Researcher: The target is a flavodoxin family protein from Eubacteriales.

Target sequence: MTGDYRIIDAYRCNISTCFDCRYCWKNNGCAIGDEMQEIYKYIQECDNILLTSPLYFSELTGKRLEIGSRLQTYFCARLFRKEEPITKSKKGAVILVGGGDGYIDTAYSTACTLLHHMNCYNIHDAVYSHNTNERSAVDDKKVLLGLHSILDFFTNNE

Starting minibinder: NDDDDDDDDDDKKSLILYALILILIAMLASKGKNIEFLIFPDSKYEITEEDIEEAREEAEEGGEGDFDDLFRRFANQ

In silico complex, binder last:
């Protein structure tokens, strides 16, 4: 299958942040006609979601959060219209990269919140690369074991 | 002097993420899995179809999952 994965690069996409127009309080979907519309289709279809981010102030990037704000339509569907906008349950995983302070709990929690809005509740433990300026071979090995674990998690026949 | 926390830290983080994503895609290709997943990277380094094909070819040639060398090459460009 040529569509085994789809890459949505936060750094290169043209997606506006949510501006609270409240269209999705009464209507299905989002009124903003940008690249997020195609992403909503992929979210409906996919089995697995991988979210990756460098950390700034122990948090996901602003660009990640801008795209994340567009998941508001799913929140509003559930809260205001009592509808489930995503029919397929998903597995999720998160890869974070930080400068070595080791503090990832806030960013991971944010990532899990975004995943929950996409109907993704089966989420792998965080995989974290730290010490970006002083990475050791041991650190690299640990991160690669994490990637193997994520791959096994995604490909597990459950 | 104060905490100057990084000079190239953002660029280094982006390069590491780029490398990890390419390696994960290569691992996926070597397993021949028939699943659909959505990847949300945030990297200054564009993940191109050419990059993906190179990573897949190197993973197939290695066949042993020698991803340490791949990671070092991609993360230290």
């Amino acid at each position: 299958m040529t569509g085994d994965y789809r890459i949505i690069d936060a750094y290169r996409c043209n997606i506006s942040t949510c501006f609270d127009c409240r269209y999705c309080w009464k209507n299905n979907g989002c009124a903003i006609g940008d690249e997020m519309q195609e992403i909503y289709k992929y979210i409906q279809e996919c089995d697995n979601i991988l979210l990756t981010s460098p950390l700034y102030f122990s948090e996901l990037t602003g660009k990640r959060l801008e795209i994340g704000s567009r998941l508001q339509t799913y929140f509003c569907a559930r809260l205001f219209r009592k509808e489930e906008p995503i029919t397929k349950s998903k597995k999720g995983a998160v890869i974070l990269v930080g400068g070595g302070d080791g503090y990832i709990d806030t960013a991971y929690s944010t990532a899990c919140t975004l995943l929950h809005h996409m109907n993704c509740y089966n989420i792998h433990d965080a995989v974290y690369s730290h010490n970006t300026n002083e990475r050791s071979a041991v650190d690299d090995k640990k991160v690669l074991l994490g990637l193997h674990s994520i791959l096994d998690f995604f490909t597990n026949n459950e | 002097n104060d905490d100057d926390d990084d000079d190239d830290d953002d660029d280094k983080k982006s390069l590491i993420l780029y490398a990890l994503i390419l390696i994960l895609i290569a691992m996926l290709a070597s397993k021949g899995k028939n699943i659909e997943f959505l990847i949300f990277p945030d990297s200054k380094y564009e993940i191109t179809e050419e990059d993906i094909e190179e990573a897949r070819e190197e993973a197939e040639e290695g066949g042993e999952g020698d991803f340490d060398d791949l990671f070092r090459r991609f993360a230290n460009q």

Modeller: Every structure here is predicted, and every binding outcome is computed from those structures rather than measured.

Researcher: What do the binder edits K12I, in the first helix, and E36D and I39L, in the strand, do?

Modeller: Predicted binding is weaker, so the starting design stays. Position 12 still touches target T132, while position 36 trades a like charge at target E45 for one at D47. Binder I39 made backbone hydrogen bonds with target R6 and I8; the leucine bonds with T52 and R64 instead. That suggests disturbed strand pairing, though no edit is isolated.

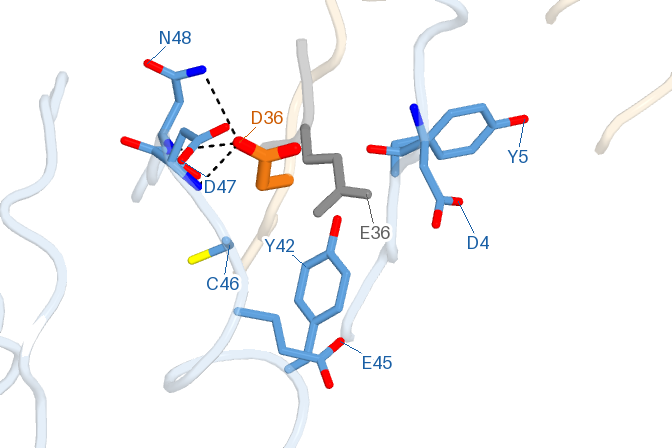
E36D, with the old side chain gray, the new one orange, and target residues including E45, D47 and N48 blue. Dashes in these pictures mark polar contacts in a single prediction; the text follows the consensus of the predictions, so the two can differ.

Researcher: What about D42Q, in the loop after the strand?

Modeller: Computed binding is about the same, and the edit is not kept. Glutamine preserves the contacts with target A10, P54 and T61, including the hydrogen bond to T61. It also reaches target Y11, with no evident benefit.

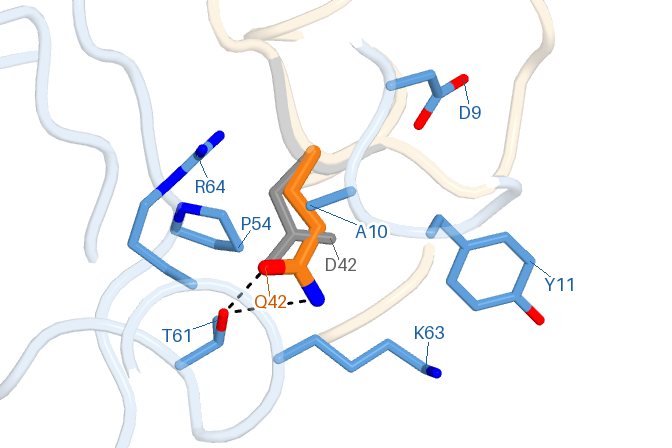
D42Q beside target A10, Y11, P54 and T61.

Researcher: And L17S, in the first helix?

Modeller: It is predicted to bind worse. Leucine rests against target T52, S53 and V97, which the small, polar serine only grazes. The lost nonpolar packing is the likely cost, so leucine stays.

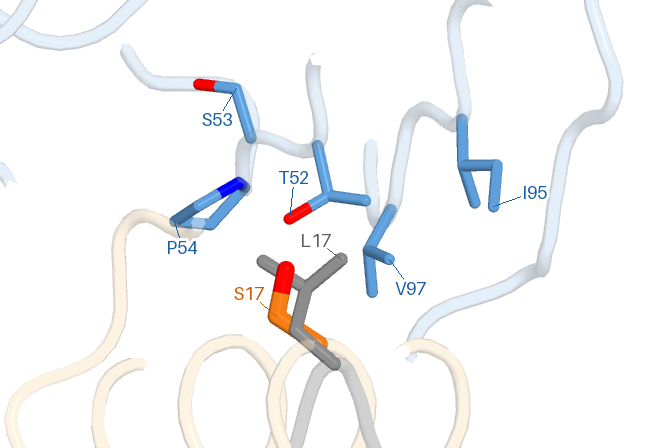
L17S with target T52, S53, P54 and V97.

Researcher: How does L28I, further along that helix, fare?

Modeller: It is predicted to be tolerated, with no gain, and is set aside. Isoleucine loosens the leucine's contact with target L151, so a close fit there seems dispensable.

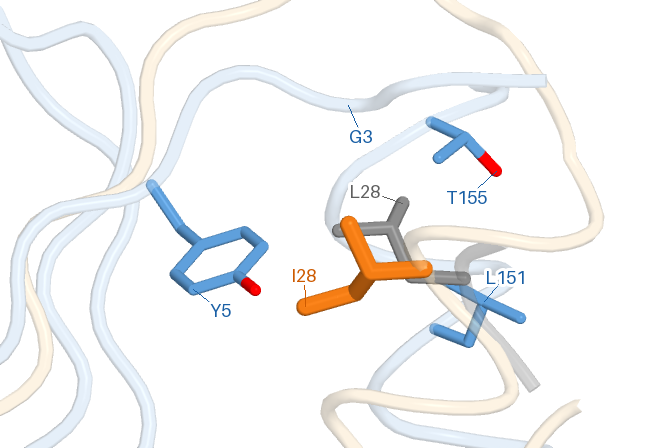
L28I near target Y5, L151 and T155.

Researcher: Suppose L28Y comes with P41K, at the end of the strand?

Modeller: Computed binding goes down, and neither edit is kept. Tyrosine leaves target L151 and just brushes M1. Lysine forms a salt bridge with target D9, which proline only touched, but also lies near the positive target R12. The binder shifts, and its K13 loses target P54 and L55. Either edit could be responsible.

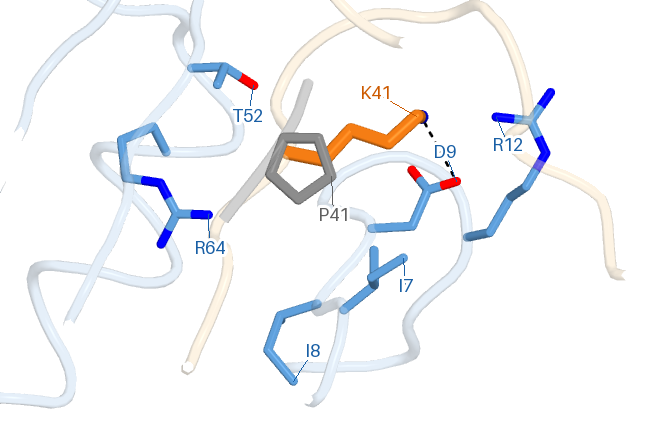
P41K among target I7, I8, D9 and R12.

Researcher: What does P41A do alone?

Modeller: It is predicted to bind better and becomes the best design so far. Alanine gives up the proline's packing against target I7, I8 and D9 in this model, but keeps the backbone bonds to A10 and R64 and adds one with I8. Proline has no backbone NH to donate, so alanine probably completes the strand pairing. Lysine made that bond too, but came with a bulky charge and L28Y.

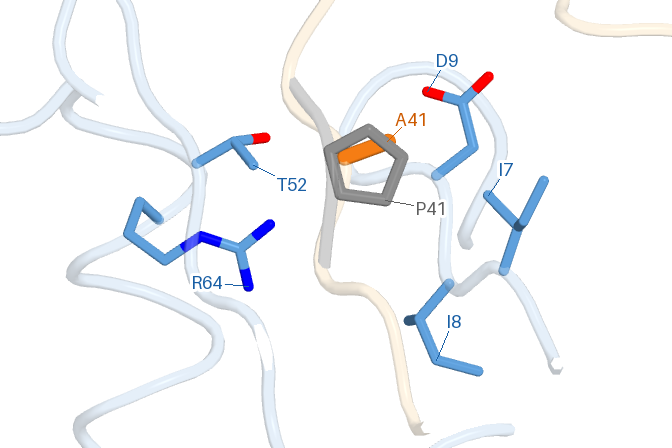
P41A with target I7, I8, D9 and R64.

Researcher: With P41A carried forward, what about I23F in the first helix?

Modeller: Predicted binding is far weaker, so isoleucine stays. It lay against target L144 and L147, whereas phenylalanine finds no lasting contact. Binder M27 also loses target L147 and H148. The larger ring may not fit against this target helix.

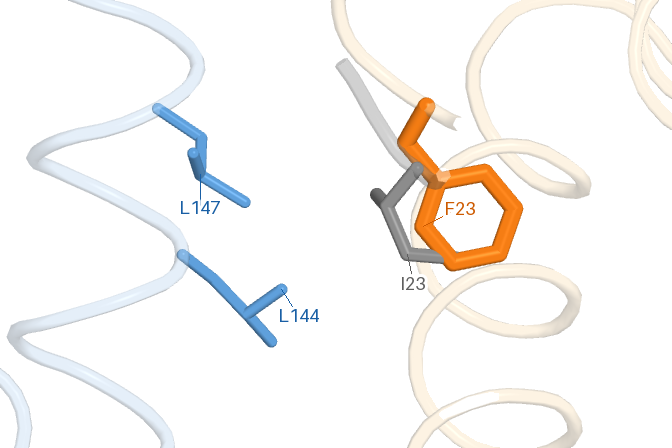
I23F with target L144 and L147.

Researcher: And K13M and L20R in the first helix, with F71L in the third?

Modeller: This is expected to be a far weaker binder and is dropped. Before, binder K13 lay against target P54, V97 and G98, binder L20 against V143 and L147, and binder F71 against D140 and L144. The variant cannot be placed reliably, so its contacts are unknown. Putting charged arginine into a nonpolar patch is a plausible cause, but this trial cannot separate the edits.

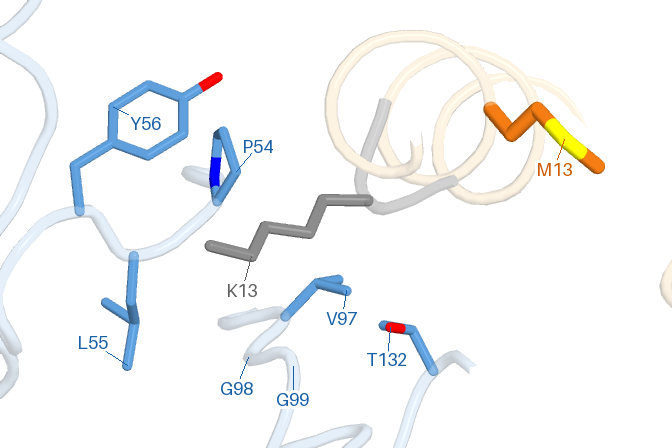
K13M, with the variant laid onto the earlier design's pose, near target P54, L55, V97 and G98.

Researcher: What of E36L in the strand, R56T in the second helix and F71Y in the third?

Modeller: Predicted binding hardly changes, and none is kept. Leucine removes the glutamate's charge from near target D4 and D47 and touches D4 and C46. Threonine loses only a faint contact with target Y5, and tyrosine keeps the phenylalanine's partners, target D140 and L144. Easing the repulsion brings no net gain in this combination.

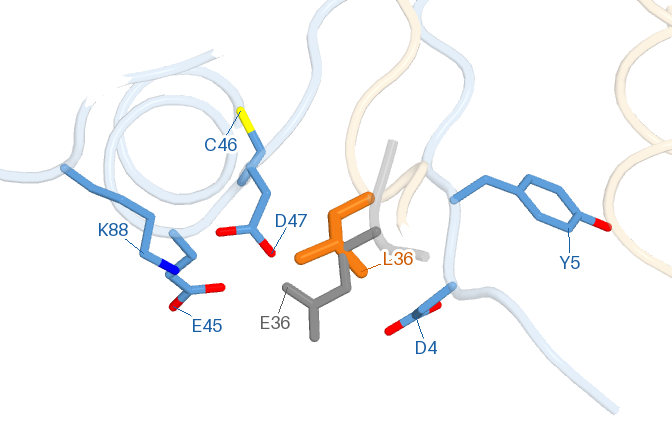
E36L beside target D4, C46 and D47.

Researcher: How about L24Q in the first helix, F40T in the strand and A75I in the third helix?

Modeller: The set is predicted to be severely damaging and is discarded. Binder L24 touched target L147 and L151, binder F40 nestled among target I8, I39, I49, R64 and M118, and binder A75 only skimmed target R135. No dependable arrangement emerges for the variant. Swapping large nonpolar side chains for polar ones probably removes important packing, though each edit's share is unknown.

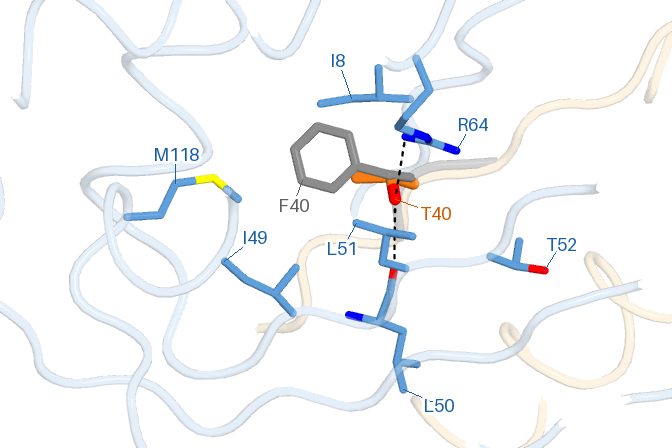
F40T among target I8, I49, R64 and M118.

Researcher: What happens with K12R and L20R, both in the first helix?

Modeller: Computed binding goes down sharply, and both are rejected. Position 12 moves its hydrogen bond from target N133 to the backbone of T132. Arginine at 20 loses target V143 and L147 and finds no stable partner, while binder D9 and D10 lose target T132 and Y56. Both trials containing L20R fare far worse, which points to it without isolating it.

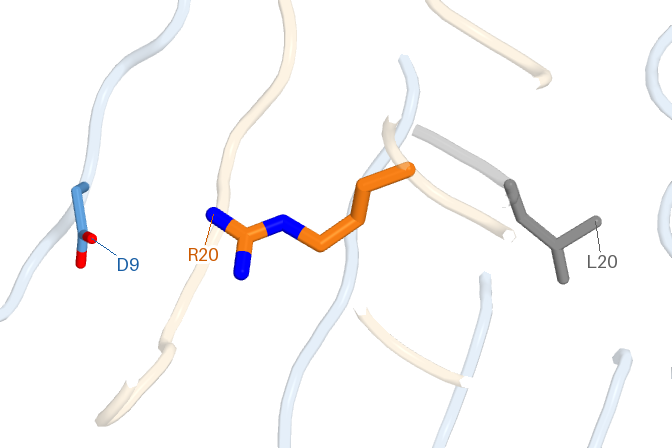
L20R, with the old binder laid onto the new pose, and target D9.

Researcher: And F37T in the strand, with Y45V in the following loop?

Modeller: Predicted binding is stronger, making this the best design so far. Threonine loses the phenylalanine's contact with target Y5 but keeps the backbone bonds with D4 and R6, still touches N48 and F154, and adds a hydrogen bond to N48. Position 45 has only glancing contacts before and after. The new bond and threonine's preference for strands may help, but the gain belongs to the pair.

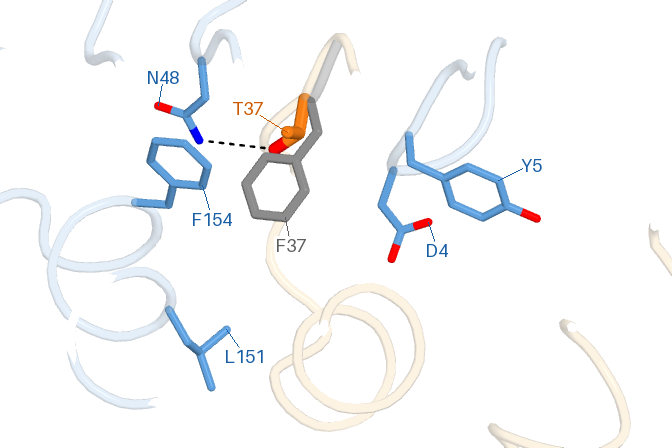
F37T with target D4, Y5, N48 and F154.

Researcher: On that design, what do K13M and the second-helix edit I52V do?

Modeller: They are predicted to be tolerated, without improvement, and are not kept. Methionine loses the lysine's hydrogen bond to the backbone of target L55, but holds P54, V97 and G98 and adds Y56. Valine still meets target Y5. Position 13 seems not to need its charge, which adds to the suspicion against L20R in the earlier K13M trial.

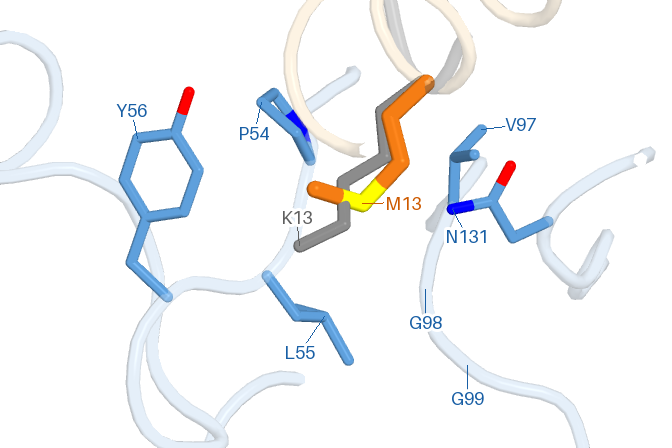
K13M beside target P54, L55, Y56 and V97.

Researcher: What about D5K in the first helix and R56Q in the second?

Modeller: Computed binding stays level, so neither is adopted. Binder position 5 has no persistent target contact with either charge. Glutamine gives up the arginine's salt bridge with target D4 and only grazes Y5, suggesting that this bridge adds little.

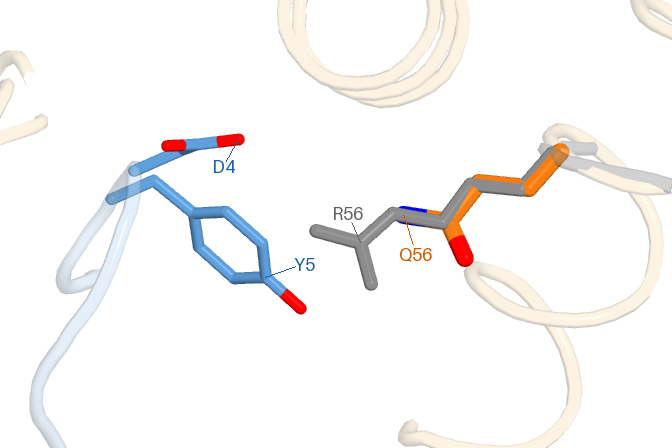
R56Q near target D4 and Y5.

Researcher: How do K31R in the first helix, I39V in the strand and S43I in the loop fare together?

Modeller: They are predicted to be advantageous, and all enter the best design so far. Arginine keeps the lysine's contacts with target L151 and T155, adding a salt bridge with D152 and a hydrogen bond to T155. Valine, branched near the backbone like isoleucine, preserves the pairing with target R6 and I8 and the packing against I7 and L50. The backbone at 43 now bonds to target D9 as well as R12. The added polar bonds may explain the gain, even as binder M27 loses target L147 and H148, but no single edit can be credited.

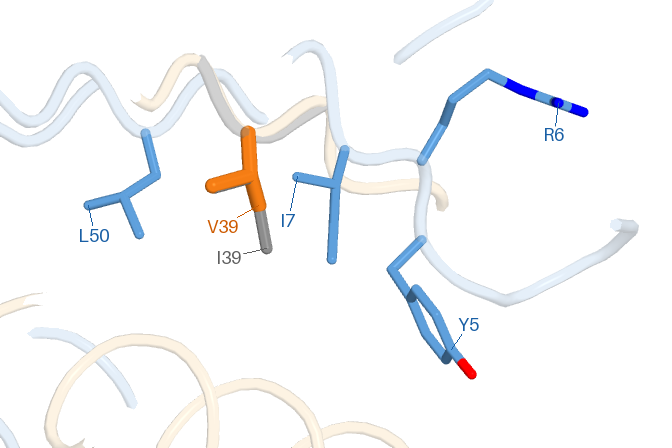
I39V with target R6, I7 and L50.

Researcher: And L28I combined with E49D and I52V in the second helix?

Modeller: Predicted binding is essentially unchanged, and the edits are left out. Position 28 now reaches target F154 and T155 as well as L151. Aspartate hydrogen-bonds to target Y5, where glutamate only brushed M1, and valine retains Y5. Binder I35 loses target D47, but the contacts do not clearly explain why the additions bring nothing.

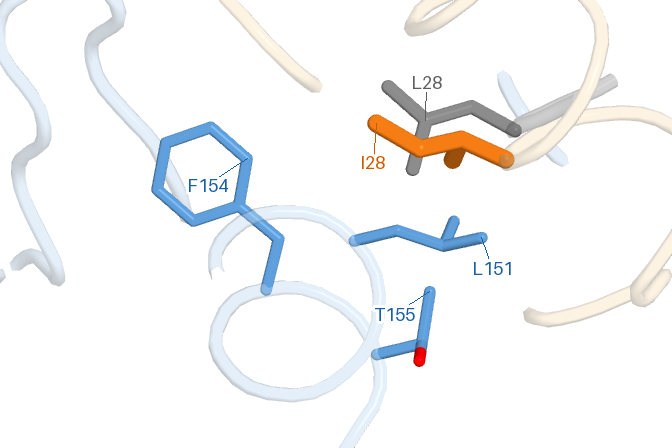
L28I against target L151, F154 and T155.

Researcher: Which design is best overall?

Modeller: The one carrying K31R, F37T, I39V, P41A, S43I and Y45V. It is predicted to bind far better than the start, and its interface is modelled with confidence.

Final sequence: NDDDDDDDDDDKKSLILYALILILIAMLASRGKNIETLVFADIKVEITEEDIEEAREEAEEGGEGDFDDLFRRFANQ

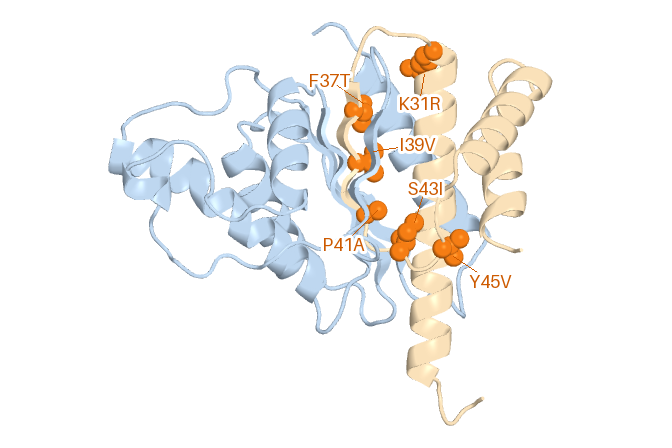
The final complex, with the target pale blue, the binder pale orange and the side chains that differ from the start as orange spheres.

Researcher: What does this target want from a binder?

Modeller: The predictions favor a strand, binder positions 36 to 41, whose backbone pairs with target D4 to A10 on one side and D47 to T52 on the other. They favor alanine over proline at 41, valine or isoleucine at 39, and large nonpolar side chains at 38 and 40. Threonine at 37, which can bond to target N48, is part of a favored pair of edits.

They also favor a helix with a nonpolar face: binder L17 against target V97, and binder L20, I23 and L24 along target V143, L147 and L151. Arginine at 31, near target D152, is part of another favored set. Binder positions 13, 28, 36, 42, 52, 56 and 71 each accept some change.

The predictions argue against serine at 17 and phenylalanine at 23. From combined edits only, they also caution against arginine at 20, polar replacements at 24 and 40, and changes that displace the strand's backbone pairing.